Designing a minibinder for a Marinococcus helix-turn-helix transcriptional regulator

The target is a helix-turn-helix transcriptional regulator from Marinococcus.

Target sequence: MPQQLYDSRCDQPLVAMFMQYVDDNIQHRLAVPQLAEALETKPYILSQVVNTSLGQTIPGYIRKRRMEVAARLLVETDYSIRAIAKRLRFNGQDYFTAQFRIHQGLSPSAYRHAYQS

Starting binder: EEEPESPEDKELARIMFNLFQEAREAMLAEPDNNSGPGDDFTVDDYIAMLEMLKKDFGDNPDIKRMADSILERLRRKRR

Computed backbone of the complex, before any changes:
Amino acid sequence: MPQQLYDSRCDQPLVAMFMQYVDDNIQHRLAVPQLAEALETKPYILSQVVNTSLGQTIPGYIRKRRMEVAARLLVETDYSIRAIAKRLRFNGQDYFTAQFRIHQGLSPSAYRHAYQS
Amino acid sequence: EEEPESPEDKELARIMFNLFQEAREAMLAEPDNNSGPGDDFTVDDYIAMLEMLKKDFGDNPDIKRMADSILERLRRKRR
Repeated sequence: MPQQLYDSRCDQPLVAMFMQYVDDNIQHRLAVPQLAEALETKPYILSQVVNTSLGQTIPGYIRKRRMEVAARLLVETDYSIRAIAKRLRFNGQDYFTAQFRIHQGLSPSAYRHAYQS
Repeated sequence: EEEPESPEDKELARIMFNLFQEAREAMLAEPDNNSGPGDDFTVDDYIAMLEMLKKDFGDNPDIKRMADSILERLRRKRR
């Protein structure tokens, strides 16, 4: 995977601030209008910058990060699959399970079984 | 759908298409007890983003036409 290019003094500060803001707020509402307001930019500008720099949409990036956090919670806690999905703001276990399988290769329960030991 | 001519217009079209695909995914995950990406990513937010983009770039007829087409499809299928 190519490394993100930090090119000039101002080329990447918006992306870096976006990534930090997402990580700091991963369990809270991260709607694109709120993100753009917090980062003092327009929503489609933020979307364009994230897409250009990270190759992802804003929802796609956040979903990926939430799946990575979910994987950690499955290994490190005994929270139910439903509780993890709710904690990471998914509207239910079915969507969460499908997305987790896409990102991690296993269902959440299989992942926990394989790695929590 | 007609391909934009400039590199900047191609990038904007790609962003609009990606936003449209994400909004369609949200609509296909129809509200039920166990489905959907949650409240963070609503079709209404995508509509608002496309409206803002159209307002800022609407002088370009290719961008306006593409945004209007996508917005019409999203609004027709929002429910």

Every structure and every effect on binding described here is predicted by computation rather than measured.

What happens when the starting binder, our first baseline, takes I15M in its first helix, D40L in its loop and D45E in its second helix? It is predicted to bind much more weakly. The original Asp40 forms salt bridges with target Arg66 and Arg89 and a hydrogen bond to the backbone of target Leu30. Leucine can do neither, a plausible cause, but the mutant has no reliable pose to inspect.

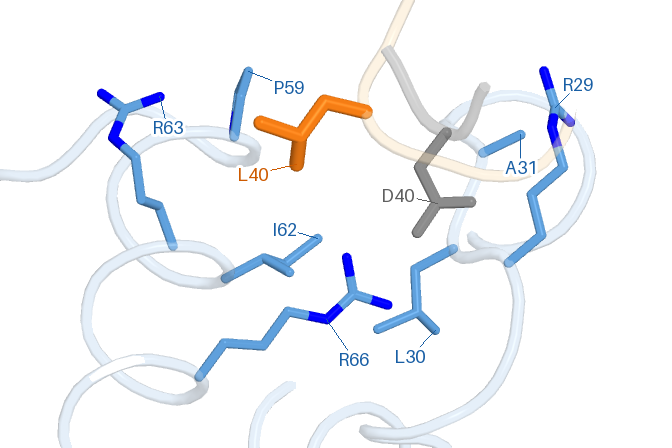
D40L near target Arg29, Leu30 and Arg66, with the old side chain gray, the new one orange and target residues blue. Throughout, dashed lines are the polar contacts of just the one model drawn; the text counts only contacts that most of the models share.

How about E22D in the first helix with F57L in the second? Weaker binding is predicted. Asp22 stays against target Thr57, adding a hydrogen bond there and a salt bridge to target Arg63. Leu57, however, loses the contact that Phe57 makes with target Tyr44. The lost aromatic packing may outweigh the polar gains.

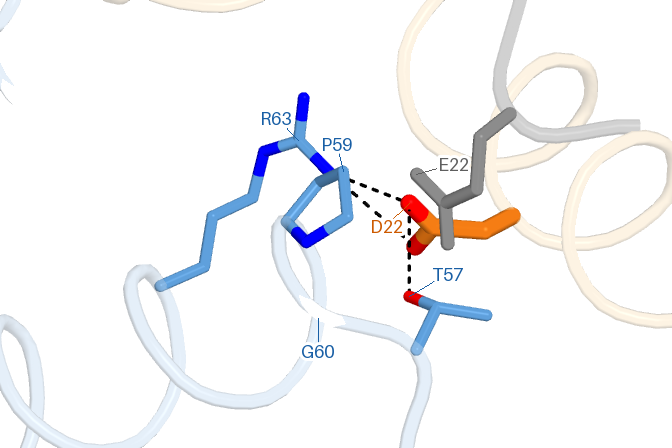
E22D beside target Thr57, Pro59 and Arg63.

What do the loop edits N34G and S35N do alongside D45G? This mutant is predicted to bind more weakly. Both loop positions only graze the region around target Asn91, before and after, while Gly45 gives up the packing of Asp45 against target Pro33. Glycine also tends to destabilize helices, which may contribute.

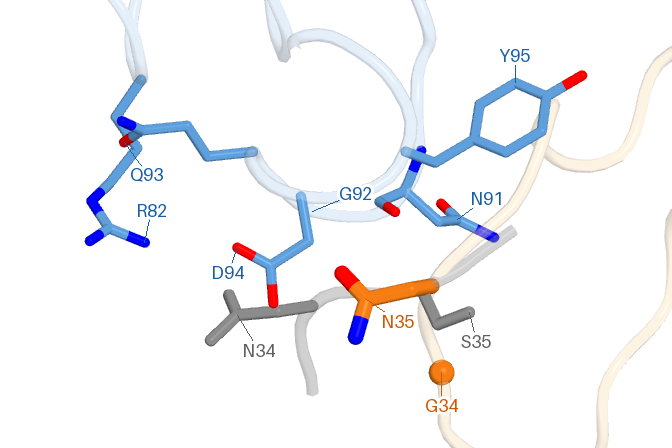
S35N and N34G near target Asn91, Gly92 and Tyr95.

Where does R14L in the first helix lead, together with G38R in the loop and F53 in place of the second helix's leucine, written L53F? The result is predicted to bind more tightly and becomes the baseline. Where Gly38 hardly meets the target, Arg38 lies against target Tyr95 and makes a backbone-to-backbone hydrogen bond with target Asn91, taking over those roles from binder Pro37 and Gly36. Binder Asp39 gains a salt bridge to target Arg63. Phe53 keeps leucine's contact with target Tyr44, and Leu14 just brushes target Gln48. A better seated loop may explain the gain, though no edit is tested alone.

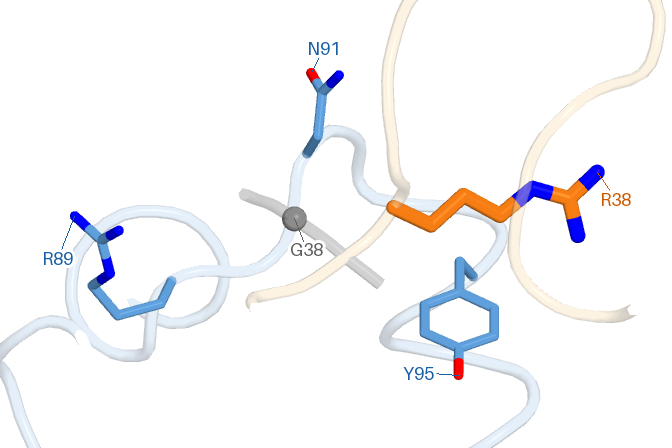
G38R with target Arg89, Asn91 and Tyr95.

How does this baseline respond to E22Q, the loop edit F41I and the second-helix edit D56L? Predicted binding is much weaker, and no dependable pose emerges. In the baseline, Glu22 hydrogen-bonds to target Ser47 and the Ile58 backbone, Phe41 rests on target Pro59 and Ile62, and Asp56 pairs with target Lys42 and hydrogen-bonds to target Tyr44. Removing both carboxylates and the ring probably disturbs several patches at once.

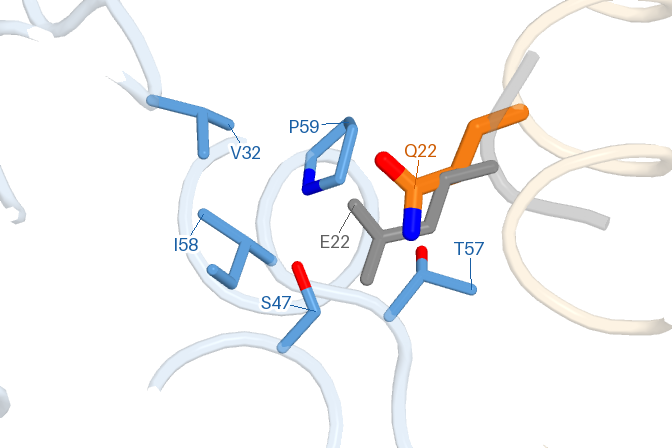
E22Q near target Ser47, Thr57 and Ile58.

What if N18A in the first helix accompanies P37E and F41E in the loop? Predicted binding is about the same, and the baseline stays. The binder shifts, with Glu37 forming salt bridges to target Arg66 and Arg89, and Glu41 to target Arg29. Ala18 touches target Ser47 and Gln48 as well as Asn51, the partner of the old asparagine. But binder Arg38 leaves target Asn91 and Tyr95, and binder Glu25 loses its salt bridge to target Arg63. Gains and losses appear to cancel.

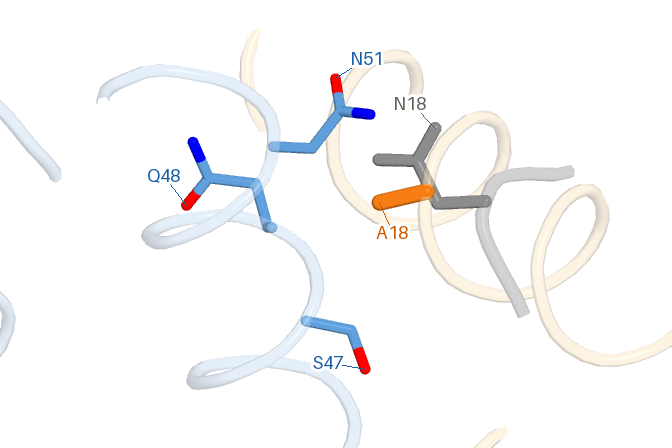
N18A with target Ser47, Gln48 and Asn51.

What comes of N34I in the loop and M49I in the second helix? The mutant is predicted to bind more tightly, and both edits carry forward. Position 34 makes no lasting target contact either way. Ile49 keeps methionine's packing against target Val32 and Pro43 and also reaches Tyr44. A stiffer, branched side chain may suit this hydrophobic patch, although an indirect effect of Ile34 remains possible.

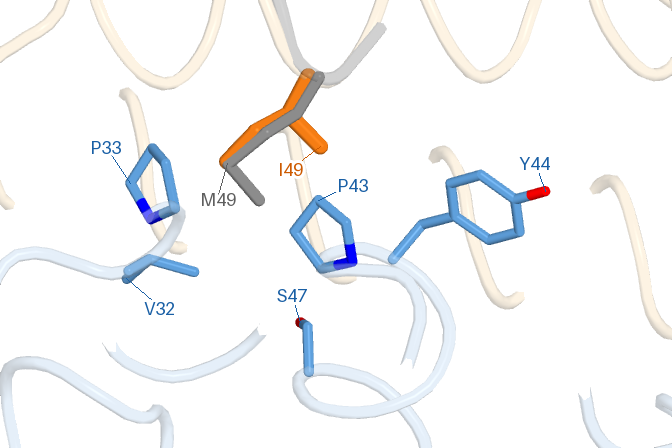
M49I among target Val32, Pro43 and Tyr44.

How does I15Y fare with Y46H and F53V in the second helix? It is predicted to bind much more weakly, with no trustworthy placement on the target. Baseline Ile15 sits against target Leu5, Tyr44 and Gln48, and binder Phe53 also meets Tyr44, while binder Tyr46 only skims target Val32 and Pro59. Tyrosine may crowd position 15, and valine may leave a gap at 53.

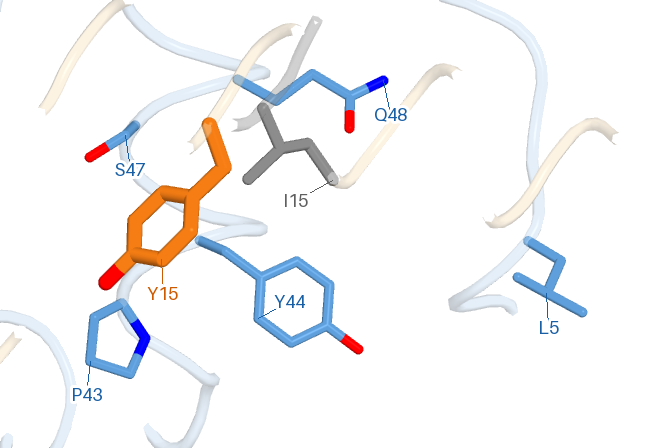
I15Y near target Leu5, Tyr44 and Gln48.

What about I15R, L19N and E22K, all in the first helix? Much weaker binding is predicted, and the pose is uncertain. Binder Ile15 and Leu19 both offer hydrophobic surface to target Tyr44, and their replacements are polar. Lysine's side chain also cannot accept the hydrogen bonds that binder Glu22 makes with target Ser47 and Ile58. Any of these could matter.

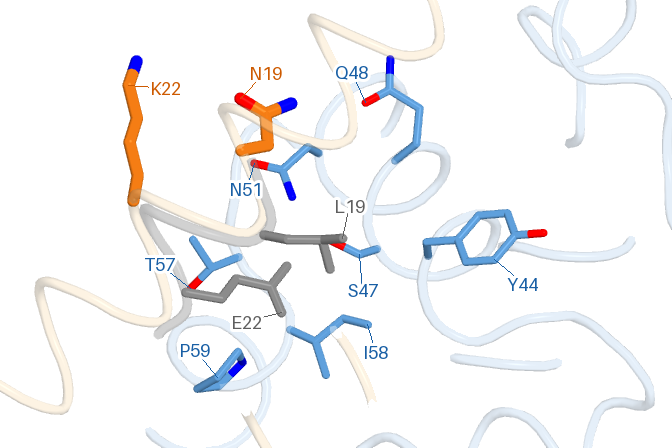
E22K and L19N, overlaid on the baseline pose, near target Tyr44, Ser47 and Ile58.

Which way do P37Q, D45N and Y46F move the design? They lead to much weaker predicted binding. Asn45 still touches target Pro33, and Phe46 settles against target Pro59. Gln37, though, exchanges proline's backbone hydrogen bond to target Asn91 for contact with target Phe90, and binder Arg38 loses its hold on target Asn91 and Tyr95. Proline may help shape the loop, although the earlier mutant containing P37E suggests that its loss can be offset.

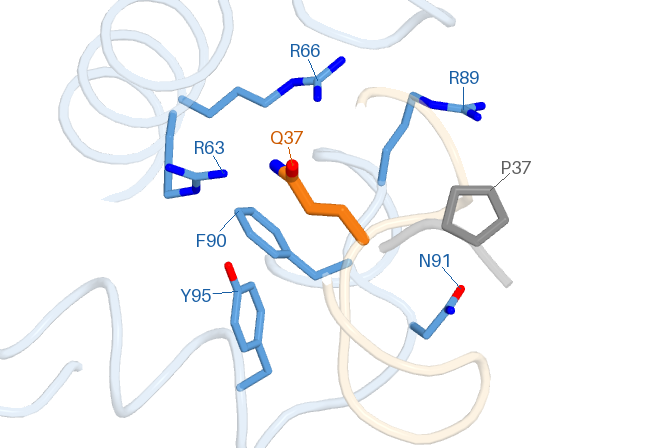
P37Q near target Phe90, Asn91 and Tyr95, with the baseline overlaid on the mutant's pose.

What follows from D40R and F41E, side by side in the loop? The mutant is predicted to bind much more weakly. The binder shifts, and Arg40 keeps none of aspartate's contacts. Glu41 pairs with target Arg89 but abandons phenylalanine's packing on target Val32, Pro59, Ile62 and Arg63. Since an earlier mutant tolerates F41E, suspicion falls on placing a positive charge among the target's arginines.

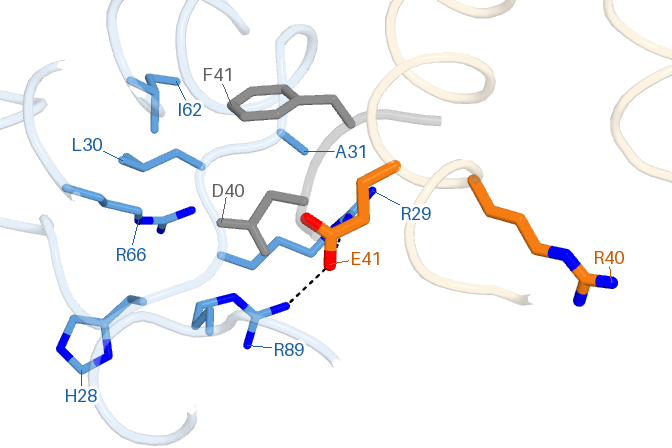
F41E and D40R near target Arg29, Arg66 and Arg89.

And D40Q, combined with N18Q and R38M? Predicted binding is again much weaker. Gln18 adds a hydrogen bond to target Asn51, but Gln40 merely rests on target Leu30, without aspartate's salt bridges. Met38 meets target Phe90 in place of Asn91 and Tyr95. A neutral amide seems a poor substitute for the charge at 40, though the change at 38 may share the blame.

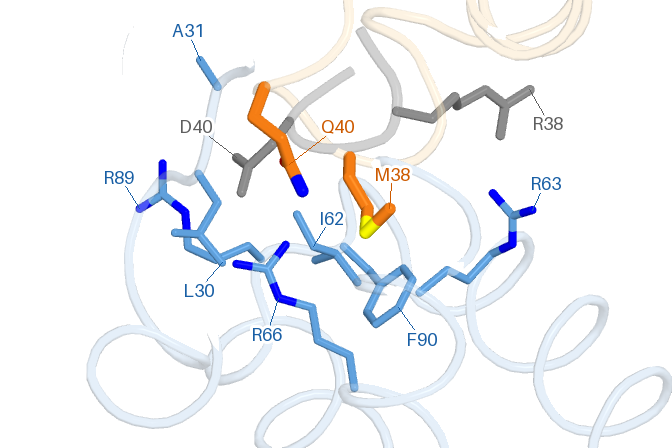
D40Q and R38M near target Leu30, Arg66, Arg89 and Phe90.

What is the effect of E11D and L14V in the first helix? This pair is predicted to bind much more weakly. Asp11 loses glutamate's faint contact with target Leu5, as binder Leu12 also parts from that residue. Val14 grazes target Gln48 just as leucine does. These small contact changes do not explain so large a drop.

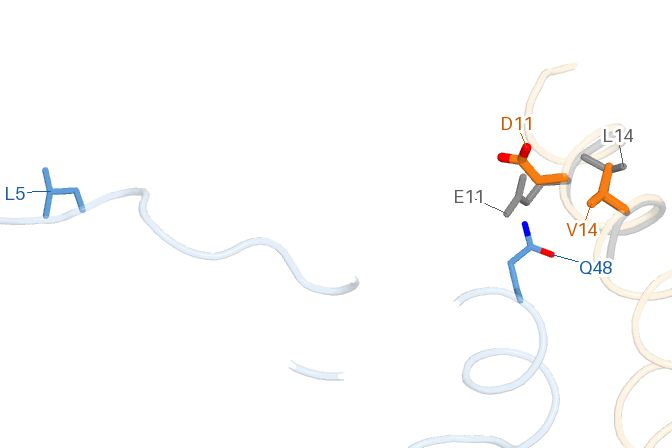
E11D and L14V with target Leu5 and Gln48.

How do N18A, the loop edit G36P and the second-helix edit M52E work out? Together they are predicted to bind more tightly, giving a new baseline. Met52 lies against target Pro43 and Tyr44, whereas Glu52 keeps the Tyr44 contact and forms a salt bridge with target Lys42. Ala18 touches target Ser47 as well as Asn51, and position 36 still has no steady partner. The new charge pair and a closer fit of the first helix are both plausible contributors.

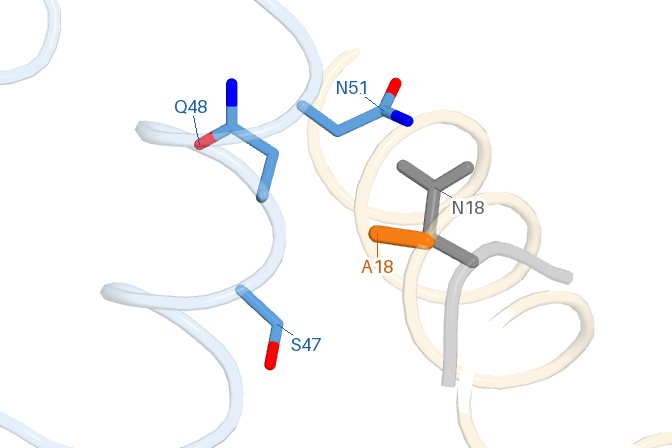
N18A beside target Ser47, Gln48 and Asn51.

What happens with E3P near the binder's amino terminus, plus D40R and D45Q? The prediction is much weaker binding, without a reliable pose. Baseline Glu3 has no lasting target contact, and binder Asp45 touches target Pro33. The likeliest culprit is Arg40, which puts a like charge where aspartate pairs with target Arg66 and Arg89.

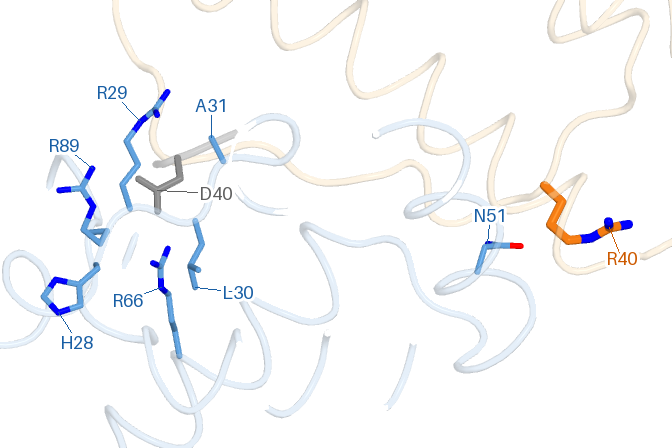
D40R, overlaid on the baseline pose, near target Leu30, Arg66 and Arg89.

And if D40R and D45Q come with the loop edit D39G? This mutant, too, is predicted to bind much more weakly and cannot be placed with confidence. Baseline Asp39 pairs with target Arg63, lies against target Phe90 and Tyr95, and hydrogen-bonds to the latter. Losing both loop aspartates probably spoils the match to this positively charged surface.

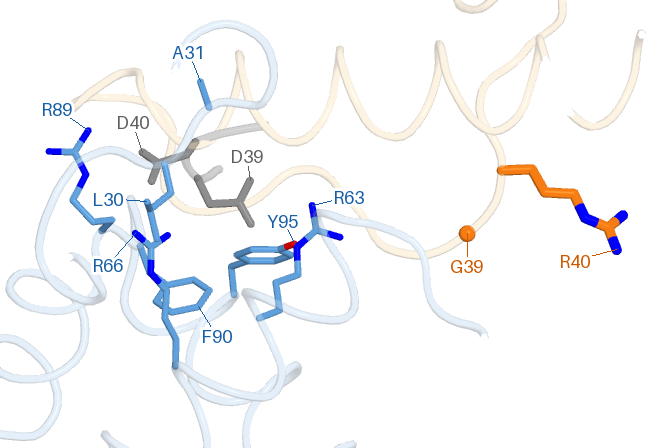
D40R and D39G, overlaid on the baseline pose, near target Arg63, Arg66, Arg89 and Tyr95.

The best design carries R14L, N18A, N34I, G36P, G38R, M49I, M52E and L53F. It is predicted to bind much more tightly than the start, with a confidently modelled interface.

Final binder: EEEPESPEDKELALIMFALFQEAREAMLAEPDNISPPRDDFTVDDYIAILEEFKKDFGDNPDIKRMADSILERLRRKRR

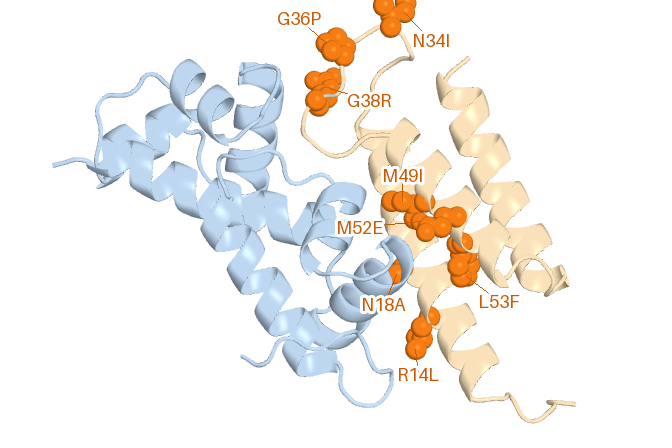
The final complex, with the target pale blue, the binder pale orange and side chains that differ from the start as orange spheres.

So what does this target want? The predictions favor an acidic binder loop, with Asp39 facing target Arg63 and Asp40 facing target Arg66 and Arg89. Beside them, binder Pro37 and Arg38 offer backbone hydrogen bonds to target Asn91, and binder Phe41 covers target Pro59 and Ile62.

Around target Tyr44, they favor hydrophobic side chains at binder positions 15, 19, 53 and 57, with isoleucine at 49 against target Val32 and Pro43, and acids at 52 and 56 for target Lys42. On the binder's first helix, a small residue fits at 18, while glutamate at 22 bonds to target Ser47 and the Ile58 backbone.

The predictions argue most consistently against neutralizing or reversing the charge of binder Asp40. Every mutant that replaces binder Ile15, Glu22 or Asp45 is also predicted to bind more weakly. Because the edits always come in groups, each of these preferences remains an inference.